Side-chain substitutions in a minibinder against FabZ

The target was FabZ, the 3-hydroxyacyl-[acyl-carrier-protein] dehydratase of a Marinimicrobia bacterium: MDKRSQFNIQDILELLPHRYPMVLIDRIIEIEHGKTLTAIKNVTINEPFFAGHFPSQPIMPAVLILESMAQAGAFLVLNNVPEPLKKNMLFSSITDSKFRAPIVPGDQVKIKMQLAKIRLGAVKLIGKAFVDDKLVAEANLMANIVNRAGS

The starting design was a minibinder of 93 residues: SARRIIEVYIEYELRGKTYEVDLIIPDVPEDITEEELRELIRERREEILKKIREKVKDEEIAEFLYGELALLAMAILFGPYAFYEELLEERGN

In silico complex, binder last:
């Protein structure tokens, strides 16, 4: 297990299977291993998802905010299990989602994830996203730890 | 085959006003394909928008909220990958 409290993009790419253009977290700036994590997503005008969402008003799609939470949560969980490179997280449900303000180009999103429950590979995560210290999104995510194909 | 209900509820705050909207699709086969679910949502578009318009008078905001609900409904079964790929393909093609 890596016991560092901060991780860069290379560390994220080594642990998670996601690749361009599906990597939606840039850094881990704090971690309490097995409990909580704060990740950063920088949102720029050049993000590919602005091409189709909203042509007259660039707003990050809600579904991609949830995917950023899912990737941050996967890092929190997999960084604390044996043989993490043989595993993945398969998300099964998202509940209690609220989107309190749009996320737009120029925003730096702080994604705070809390591991609420883990039993027999089933995982519950609580995600909150902040811009300028204001809560802009939240959700509960349910997932399972699974083996990676080909491992 | 097993069937399920897709329910999406969002609370969205824009410029100090809170919008609480939902999308409910009953009786969805668990083995439904991505294309079939997209079509099912599209068939219900006017029904869903009618409910949103009961709460939301600004048409641009109503359309925005519909779009968010539709994407979230798809993501429950398929994750965001299909829609992210579609977003990339719409630029310039």
């Amino acid at each position: 297990m890596d016991k560092r409290s901060q991780f860069n993009i290379q560390d994220i790419l080594e642990l998670l299977p996601h690749r361009y253009p599906m990597v939606l977290i840039d850094r881990i700036i704090e971690i309490e291993h097995g409990k909580t994590l704060t990740a950063i997503k920088n949102v720029t005008i050049n993000e590919p998802f602005f091409a189709g969402h909203f042509p007259s008003q660039p707003i990050m799609p809600a579904v991609l905010i949830l995917e950023s939470m899912a990737q941050a949560g996967a890092f929190l969980v997999l960084n604390n299990v044996p043989e993490p490179l043989k595993k993945n997280m398969l998300f099964s449900s998202i509940t209690d989602s609220k989107f309190r303000a749009p996320i737009v180009p120029g925003d730096q999103v702080k994604i705070k994830m809390q591991l609420a429950k883990i039993r027999l590979g089933a995982v519950k995560l609580i995600g909150k996203a902040f811009v300028d210290d204001k809560l802009v999104a939240e959700a509960n995510l349910m997932a399972n730890i699974v083996n990676r194909a080909g491992s | 085959s097993a069937r399920r209900i897709i329910e999406v509820y969002i609370e969205y705050e824009l410029r100090g006003k809170t919008y609480e909207v939902d999308l409910i699709i009953p009786d969805v086969p668990e083995d439904i394909t991505e294309e079939e679910l997209r079509e099912l949502i599209r068939e219900r578009r006017e029904e869903i928008l009618k409910k949103i318009r009961e709460k939301v008078k600004d048409e641009e905001i109503a359309e925005f909220l519909y779009g968010e609900l539709a994407l979230l409904a798809m993501a429950i079964l398929f994750g965001p990958y299909a829609f992210y790929e579609e977003l990339l393909e719409e630029r310039g093609n």

The site combined an exposed stretch of target backbone with a largely nonpolar surface of helices and loops. The binder's first strand, I10 to L14, lay along target K98 to P102 and formed backbone hydrogen bonds with target F99. On the binder's second helix, F64 rested against target H53, F54 and I59, E68 hydrogen-bonded to target H53 and the backbone of A62, and L72 met a hydrophobic patch nearby. The third helix reached target H18, P21, M22, L64 and E67.

All structures and binding outcomes described here came from computational prediction, and none was measured. Each design was made from the best one so far, called the incumbent, and compared with it.

Design 1. R15H, in a binder loop, was predicted to be about equivalent to the incumbent. The arginine had only grazed target Q57, and the histidine made no lasting contact at all. A side chain so marginal to the interface probably had little to lose, and the starting design stayed in place.

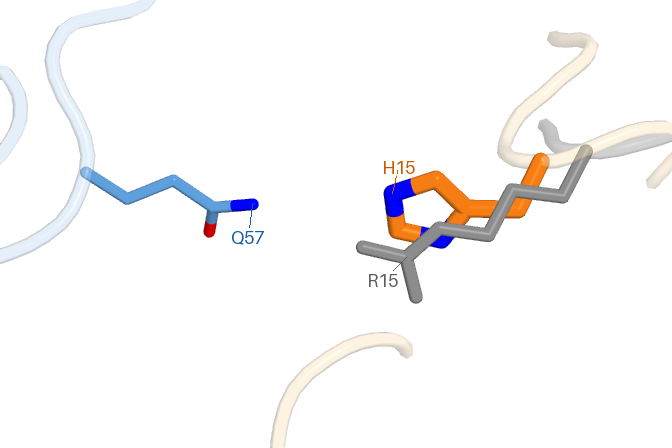
Binder substitution R15H beside target Q57, with the old side chain in gray, the new one in orange and the target residue in blue. Here and below, any dashes link polar atoms that lie close in one sampled model; the text goes by what most predictions agree on, which may be fewer bonds.

Design 2. As a result of L72R, in the second helix, predicted affinity for the target rose. The leucine had packed against target A62, V63, L66 and F99. The arginine kept the contact with L66 and hydrogen-bonded to the backbone of target I94. The binder also shifted, and its L71 came to rest on target P61. Arginine can lay its aliphatic stem on a nonpolar surface while its tip donates hydrogen bonds, which may explain the gain, although the shift could also have contributed. L72R was carried forward.

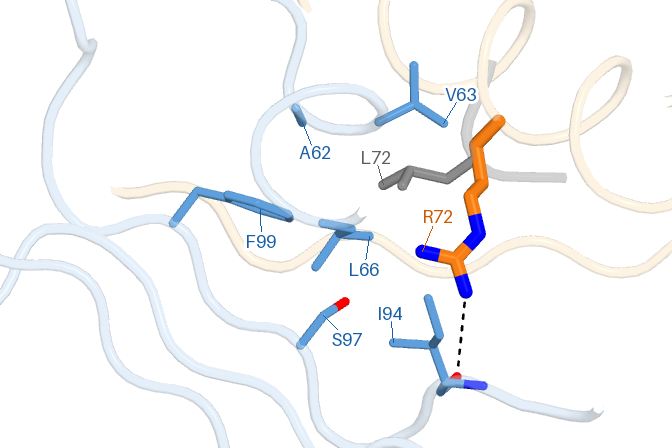
Binder substitution L72R among target A62, V63, L66, I94, S97 and F99.

Design 3. Under Y84L, in the third helix, modelled binding was essentially unaffected. The tyrosine had hydrogen-bonded to the backbone of target P21 and packed against P21, M22, P48, F49 and L64. The leucine held only P48 and F49, while binder L88 lost target P48 and binder R91 lost target A51. The contacts did not explain why these losses cost so little. The substitution was not kept.

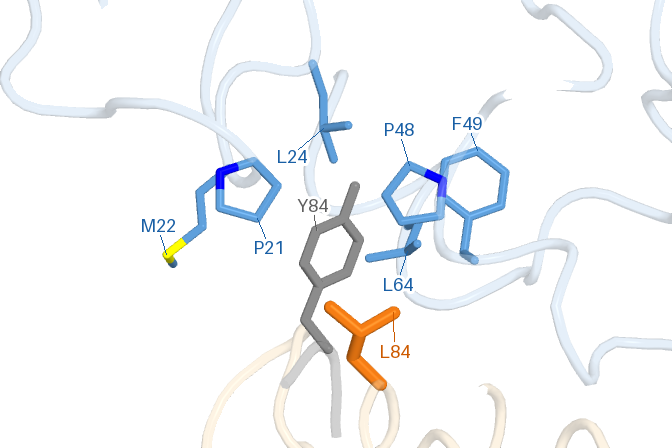
Binder substitution Y84L with target P21, M22, L24, P48, F49 and L64.

Design 4. In the P80S variant, predicted recognition of the target was far poorer. The proline, early in the third helix, had sat against target M22 and E67. With serine there, the binder could not be placed reliably, so no new contacts could be read. Proline both restricts the backbone and offers a nonpolar ring, and a small polar residue may have failed in either role. The incumbent kept P80.

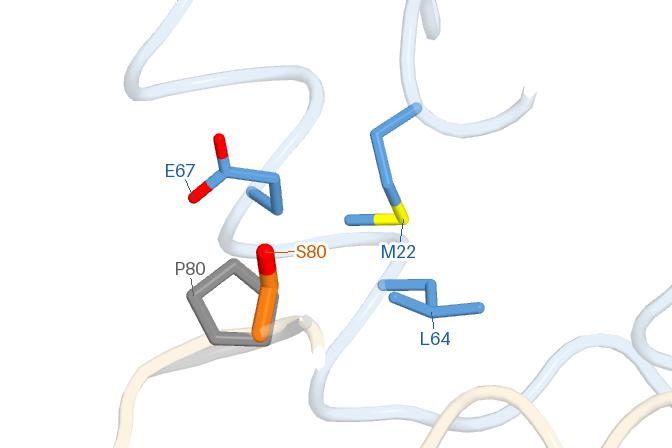
Binder substitution P80S, laid onto the earlier design's pose, with target M22, L64 and E67.

Design 5. In the F83V variant, the association with the target was predicted to be far stronger than in the incumbent. Both the old and the new side chain, on the third helix, packed against target V63 and L64, so the contacts alone did not account for the gain. One possibility is that the compact valine fitted a space in which the aromatic ring had been crowded. F83V joined L72R in the incumbent.

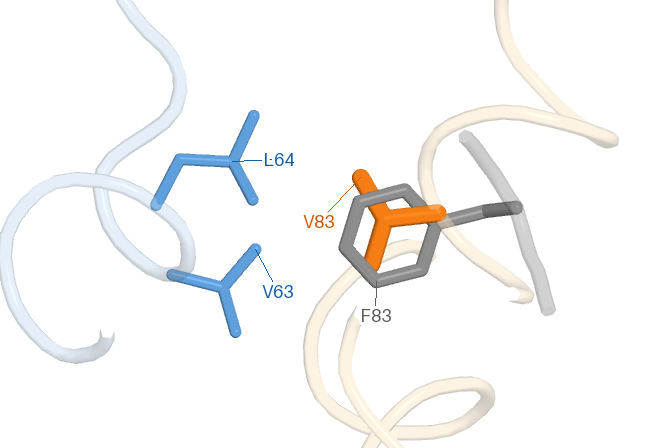
Binder substitution F83V next to target V63 and L64.

Design 6. Set against the new incumbent, E11S in the first strand was computed to be roughly equivalent. Serine, like glutamate, touched target K98 and made a backbone hydrogen bond with target F99. The position seemed to work mainly through its main chain, with no evident need for a negative charge beside the lysine. E11 was retained.

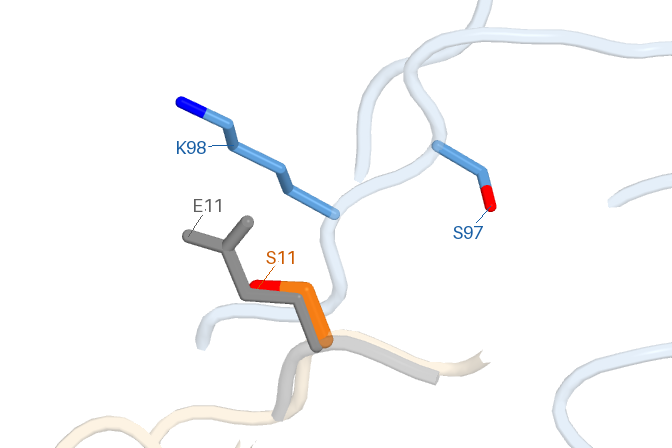
Binder substitution E11S beside target S97 and K98.

Design 7. With R91Y, late in the third helix, predicted affinity was neither gained nor lost. Neither the arginine nor the tyrosine held a persistent contact with the target, which probably explains why exchanging a charge for an aromatic ring mattered so little. The incumbent was unchanged.

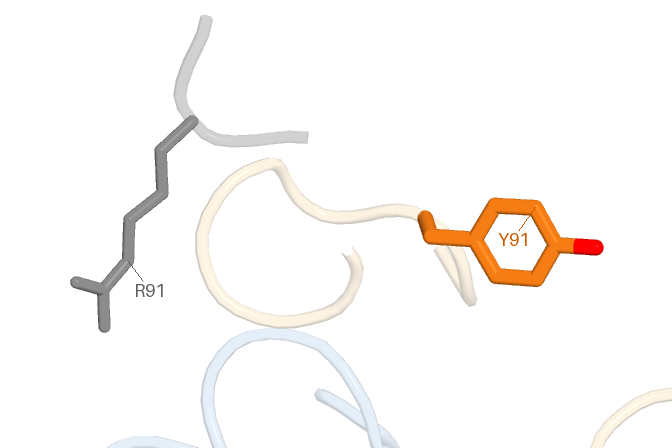
Binder substitution R91Y, with the old binder laid onto the new pose and no target residue near enough to draw.

Design 8. Under E13W, in the first strand, modelled binding was far worse. The tryptophan preserved both the backbone hydrogen bond with target F99 and the packing against target R100, but neighbouring binder Y12 lost its contact with target P102. The bulky indole may have disturbed the seating of the strand, and removing a negative charge near R100 may have added to the cost. The substitution was discarded.

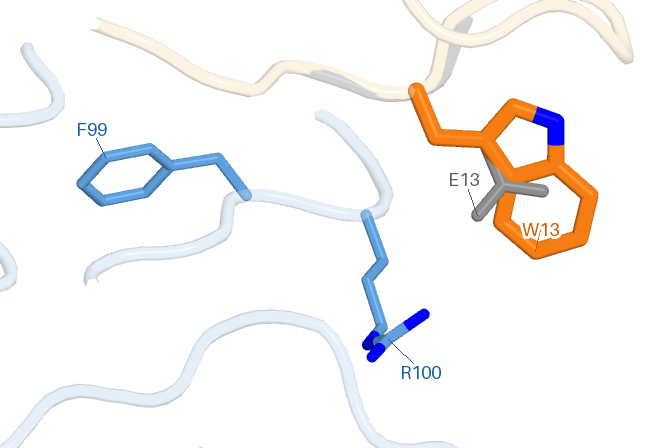
Binder substitution E13W with target F99 and R100.

Design 9. In the Y81Q variant, predicted recognition of the target was intact. The tyrosine, on the third helix, had packed against target M22, whereas the glutamine only brushed it. That aromatic contact therefore appeared dispensable, but its removal brought no advantage, and Y81 stayed.

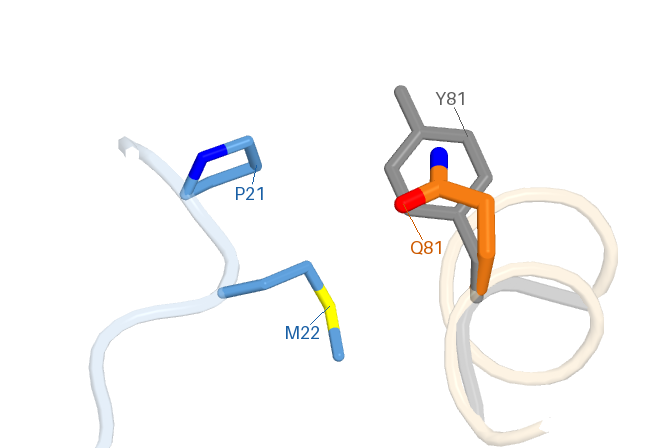
Binder substitution Y81Q near target P21 and M22.

Design 10. The Y84V variant was expected to bind about as strongly as the incumbent. Valine kept the packing against target P21, M22 and L64, but gave up P48, F49 and the hydrogen bond to the P21 backbone. As in design 3, an aliphatic residue covering part of this patch matched the tyrosine, which suggested that the hydrogen bond brought little net benefit. Valine was not adopted.

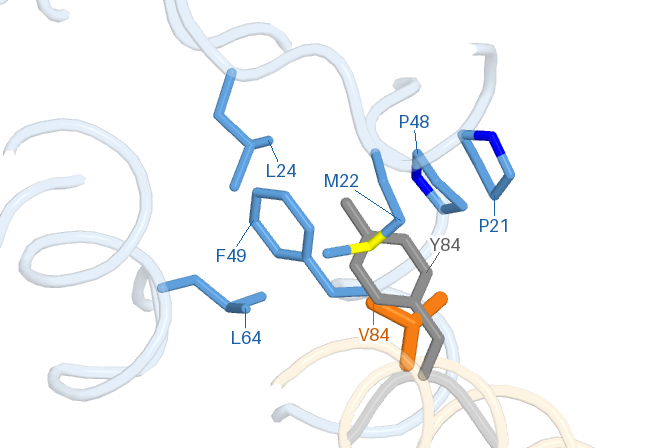
Binder substitution Y84V among target P21, M22, L24, P48, F49 and L64.

Design 11. Compared with the incumbent, A75L in the second helix was predicted to be worse. The alanine had scarcely reached target V63, and the leucine packed against it. Around them, binder L71 moved from target P61 to V63, binder L87 picked up P61, and binder V83 lost target L64. The added bulk seemed to buy a local contact at the expense of a better arrangement nearby, and A75 was kept.

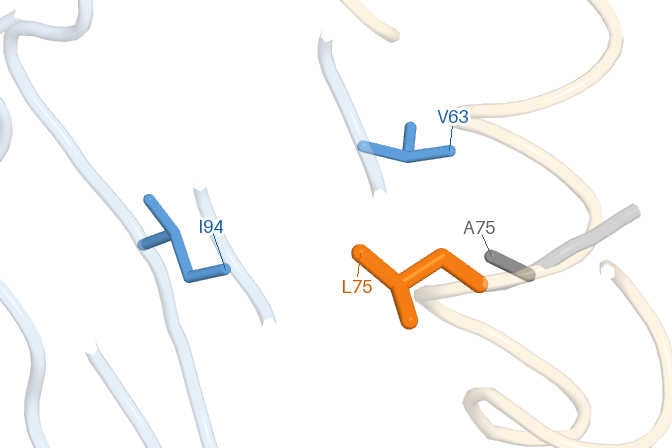
Binder substitution A75L beside target V63 and I94.

Design 12. As a result of Y12L, in the first strand, predicted affinity fell sharply. The tyrosine had spanned target F99 and P102. The leucine reached only F99, and binder L14 also came away from P102. Aromatic rings pack well against proline, and the shorter leucine was probably unable to secure this end of the strand. Design 8 had likewise paired a large loss with reduced contact at target P102. Y12 remained.

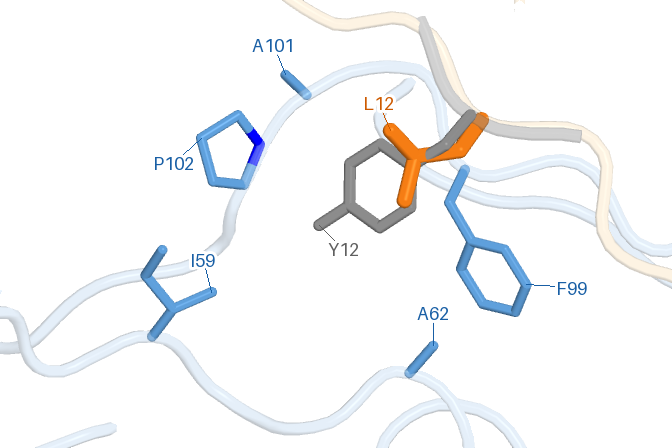
Binder substitution Y12L with target I59, A62, F99, A101 and P102.

Design 13. Under L87I, in the third helix, computed binding was about the same. Both isomers packed against target F49, G52 and H53, although the leucine's backbone hydrogen bond with G52 was absent with isoleucine. Nonpolar packing of similar volume was apparently sufficient. The incumbent kept L87.

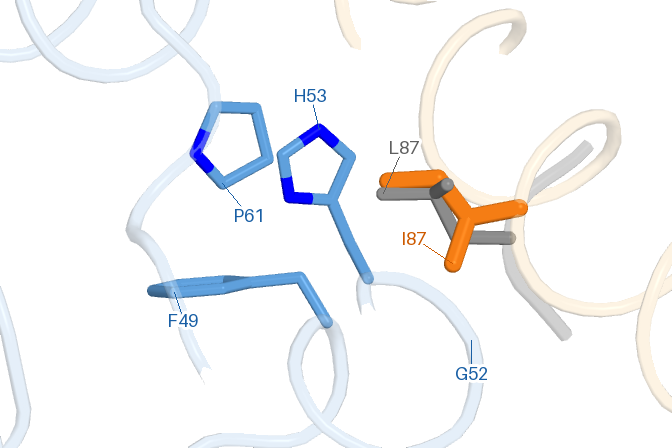
Binder substitution L87I with target F49, G52, H53 and P61.

Design 14. In the Y81F variant, modelled recognition of the target was preserved. Phenylalanine lay against target M22 as the tyrosine had, so the hydroxyl seemed to add little. Together with design 9, this marked binder position 81 as tolerant, and it was left as tyrosine.

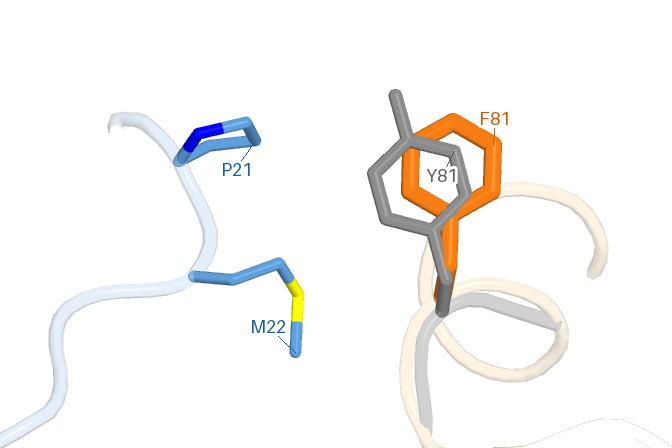
Binder substitution Y81F near target P21 and M22.

Design 15. In the Y84L variant, now built on an incumbent carrying F83V, predicted binding was stronger. The leucine gave up the tyrosine's hydrogen bond to target P21 and its contact with target L64, but packed against P21, M22, P48 and F49. It thus bridged both sides of the patch, whereas leucine in design 3 and valine in design 10 had each covered only one. F83V was the sole sequence difference from design 3, so the smaller neighbour may have let the leucine settle more fully. Y84L was carried forward.

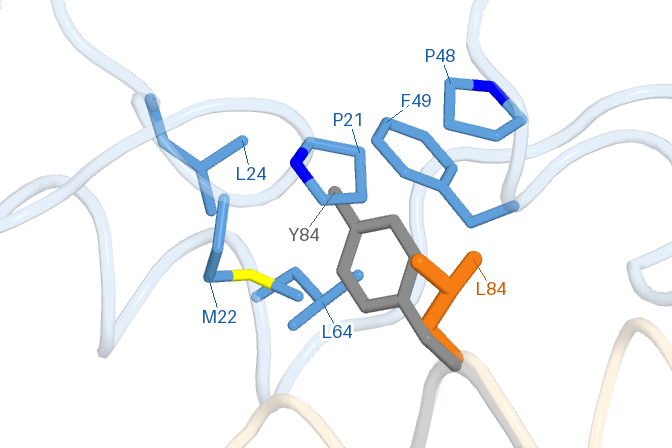
Binder substitution Y84L surrounded by target P21, M22, L24, P48, F49 and L64.

Design 16. Against that incumbent, L87M was predicted to be worse. Methionine reproduced the leucine's packing on target F49, G52 and H53 and its backbone hydrogen bond with G52, but binder R72 lost contact with target V63. The local contacts offered no explanation, though the longer, more flexible chain may have been costlier to order or may have nudged the binder. L87 was retained.

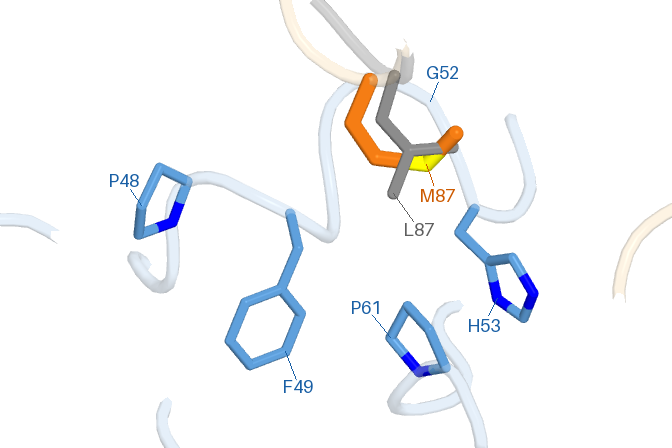
Binder substitution L87M with target P48, F49, G52, H53 and P61.

The best design overall carried L72R/F83V/Y84L, had a confidently modelled interface, and was predicted to bind far better than the start: SARRIIEVYIEYELRGKTYEVDLIIPDVPEDITEEELRELIRERREEILKKIREKVKDEEIAEFLYGELALRAMAILFGPYAVLEELLEERGN

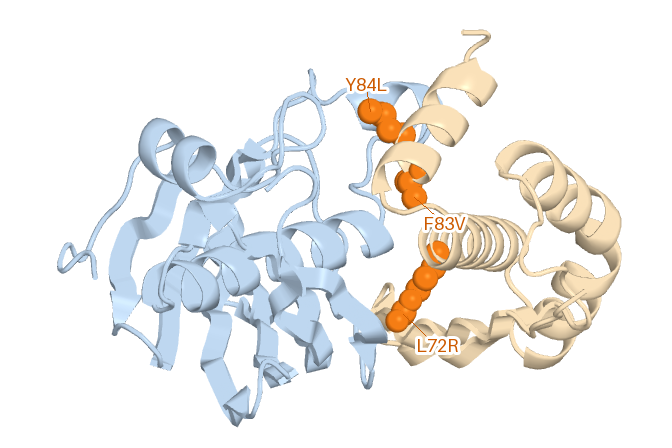
The whole final complex, with the target in pale blue, the binder in pale orange and the side chains that differ from the start as orange spheres.

Taken together, the predictions favored a binder whose first strand paired with target F99 through the backbone of positions 11 and 13, with an aromatic Y12 and a nonpolar L14 covering target P102. On the second helix they favored arginine at 72, which in the final model packed on target V63 and L66 and hydrogen-bonded to target S97 and the I94 backbone, along with a small residue at 75. Binder I10, F64, E68 and L71 also sat in the interface, but their preferences were not tested.

On the third helix, the predictions favored proline at 80 and branched aliphatic side chains beyond it: valine at 83 against target V63 and L64, leucine at 84 once that valine was present, and leucine or isoleucine at 87. Binder positions 11, 15, 81 and 91 tolerated the substitutions tried. The predictions argued most strongly against serine at 80, leucine at 12 and tryptophan at 13, and also against leucine at 75 and methionine at 87. On this target's nonpolar surface, they appeared to reward side chains that fitted with their neighbours more than side chains that were simply larger.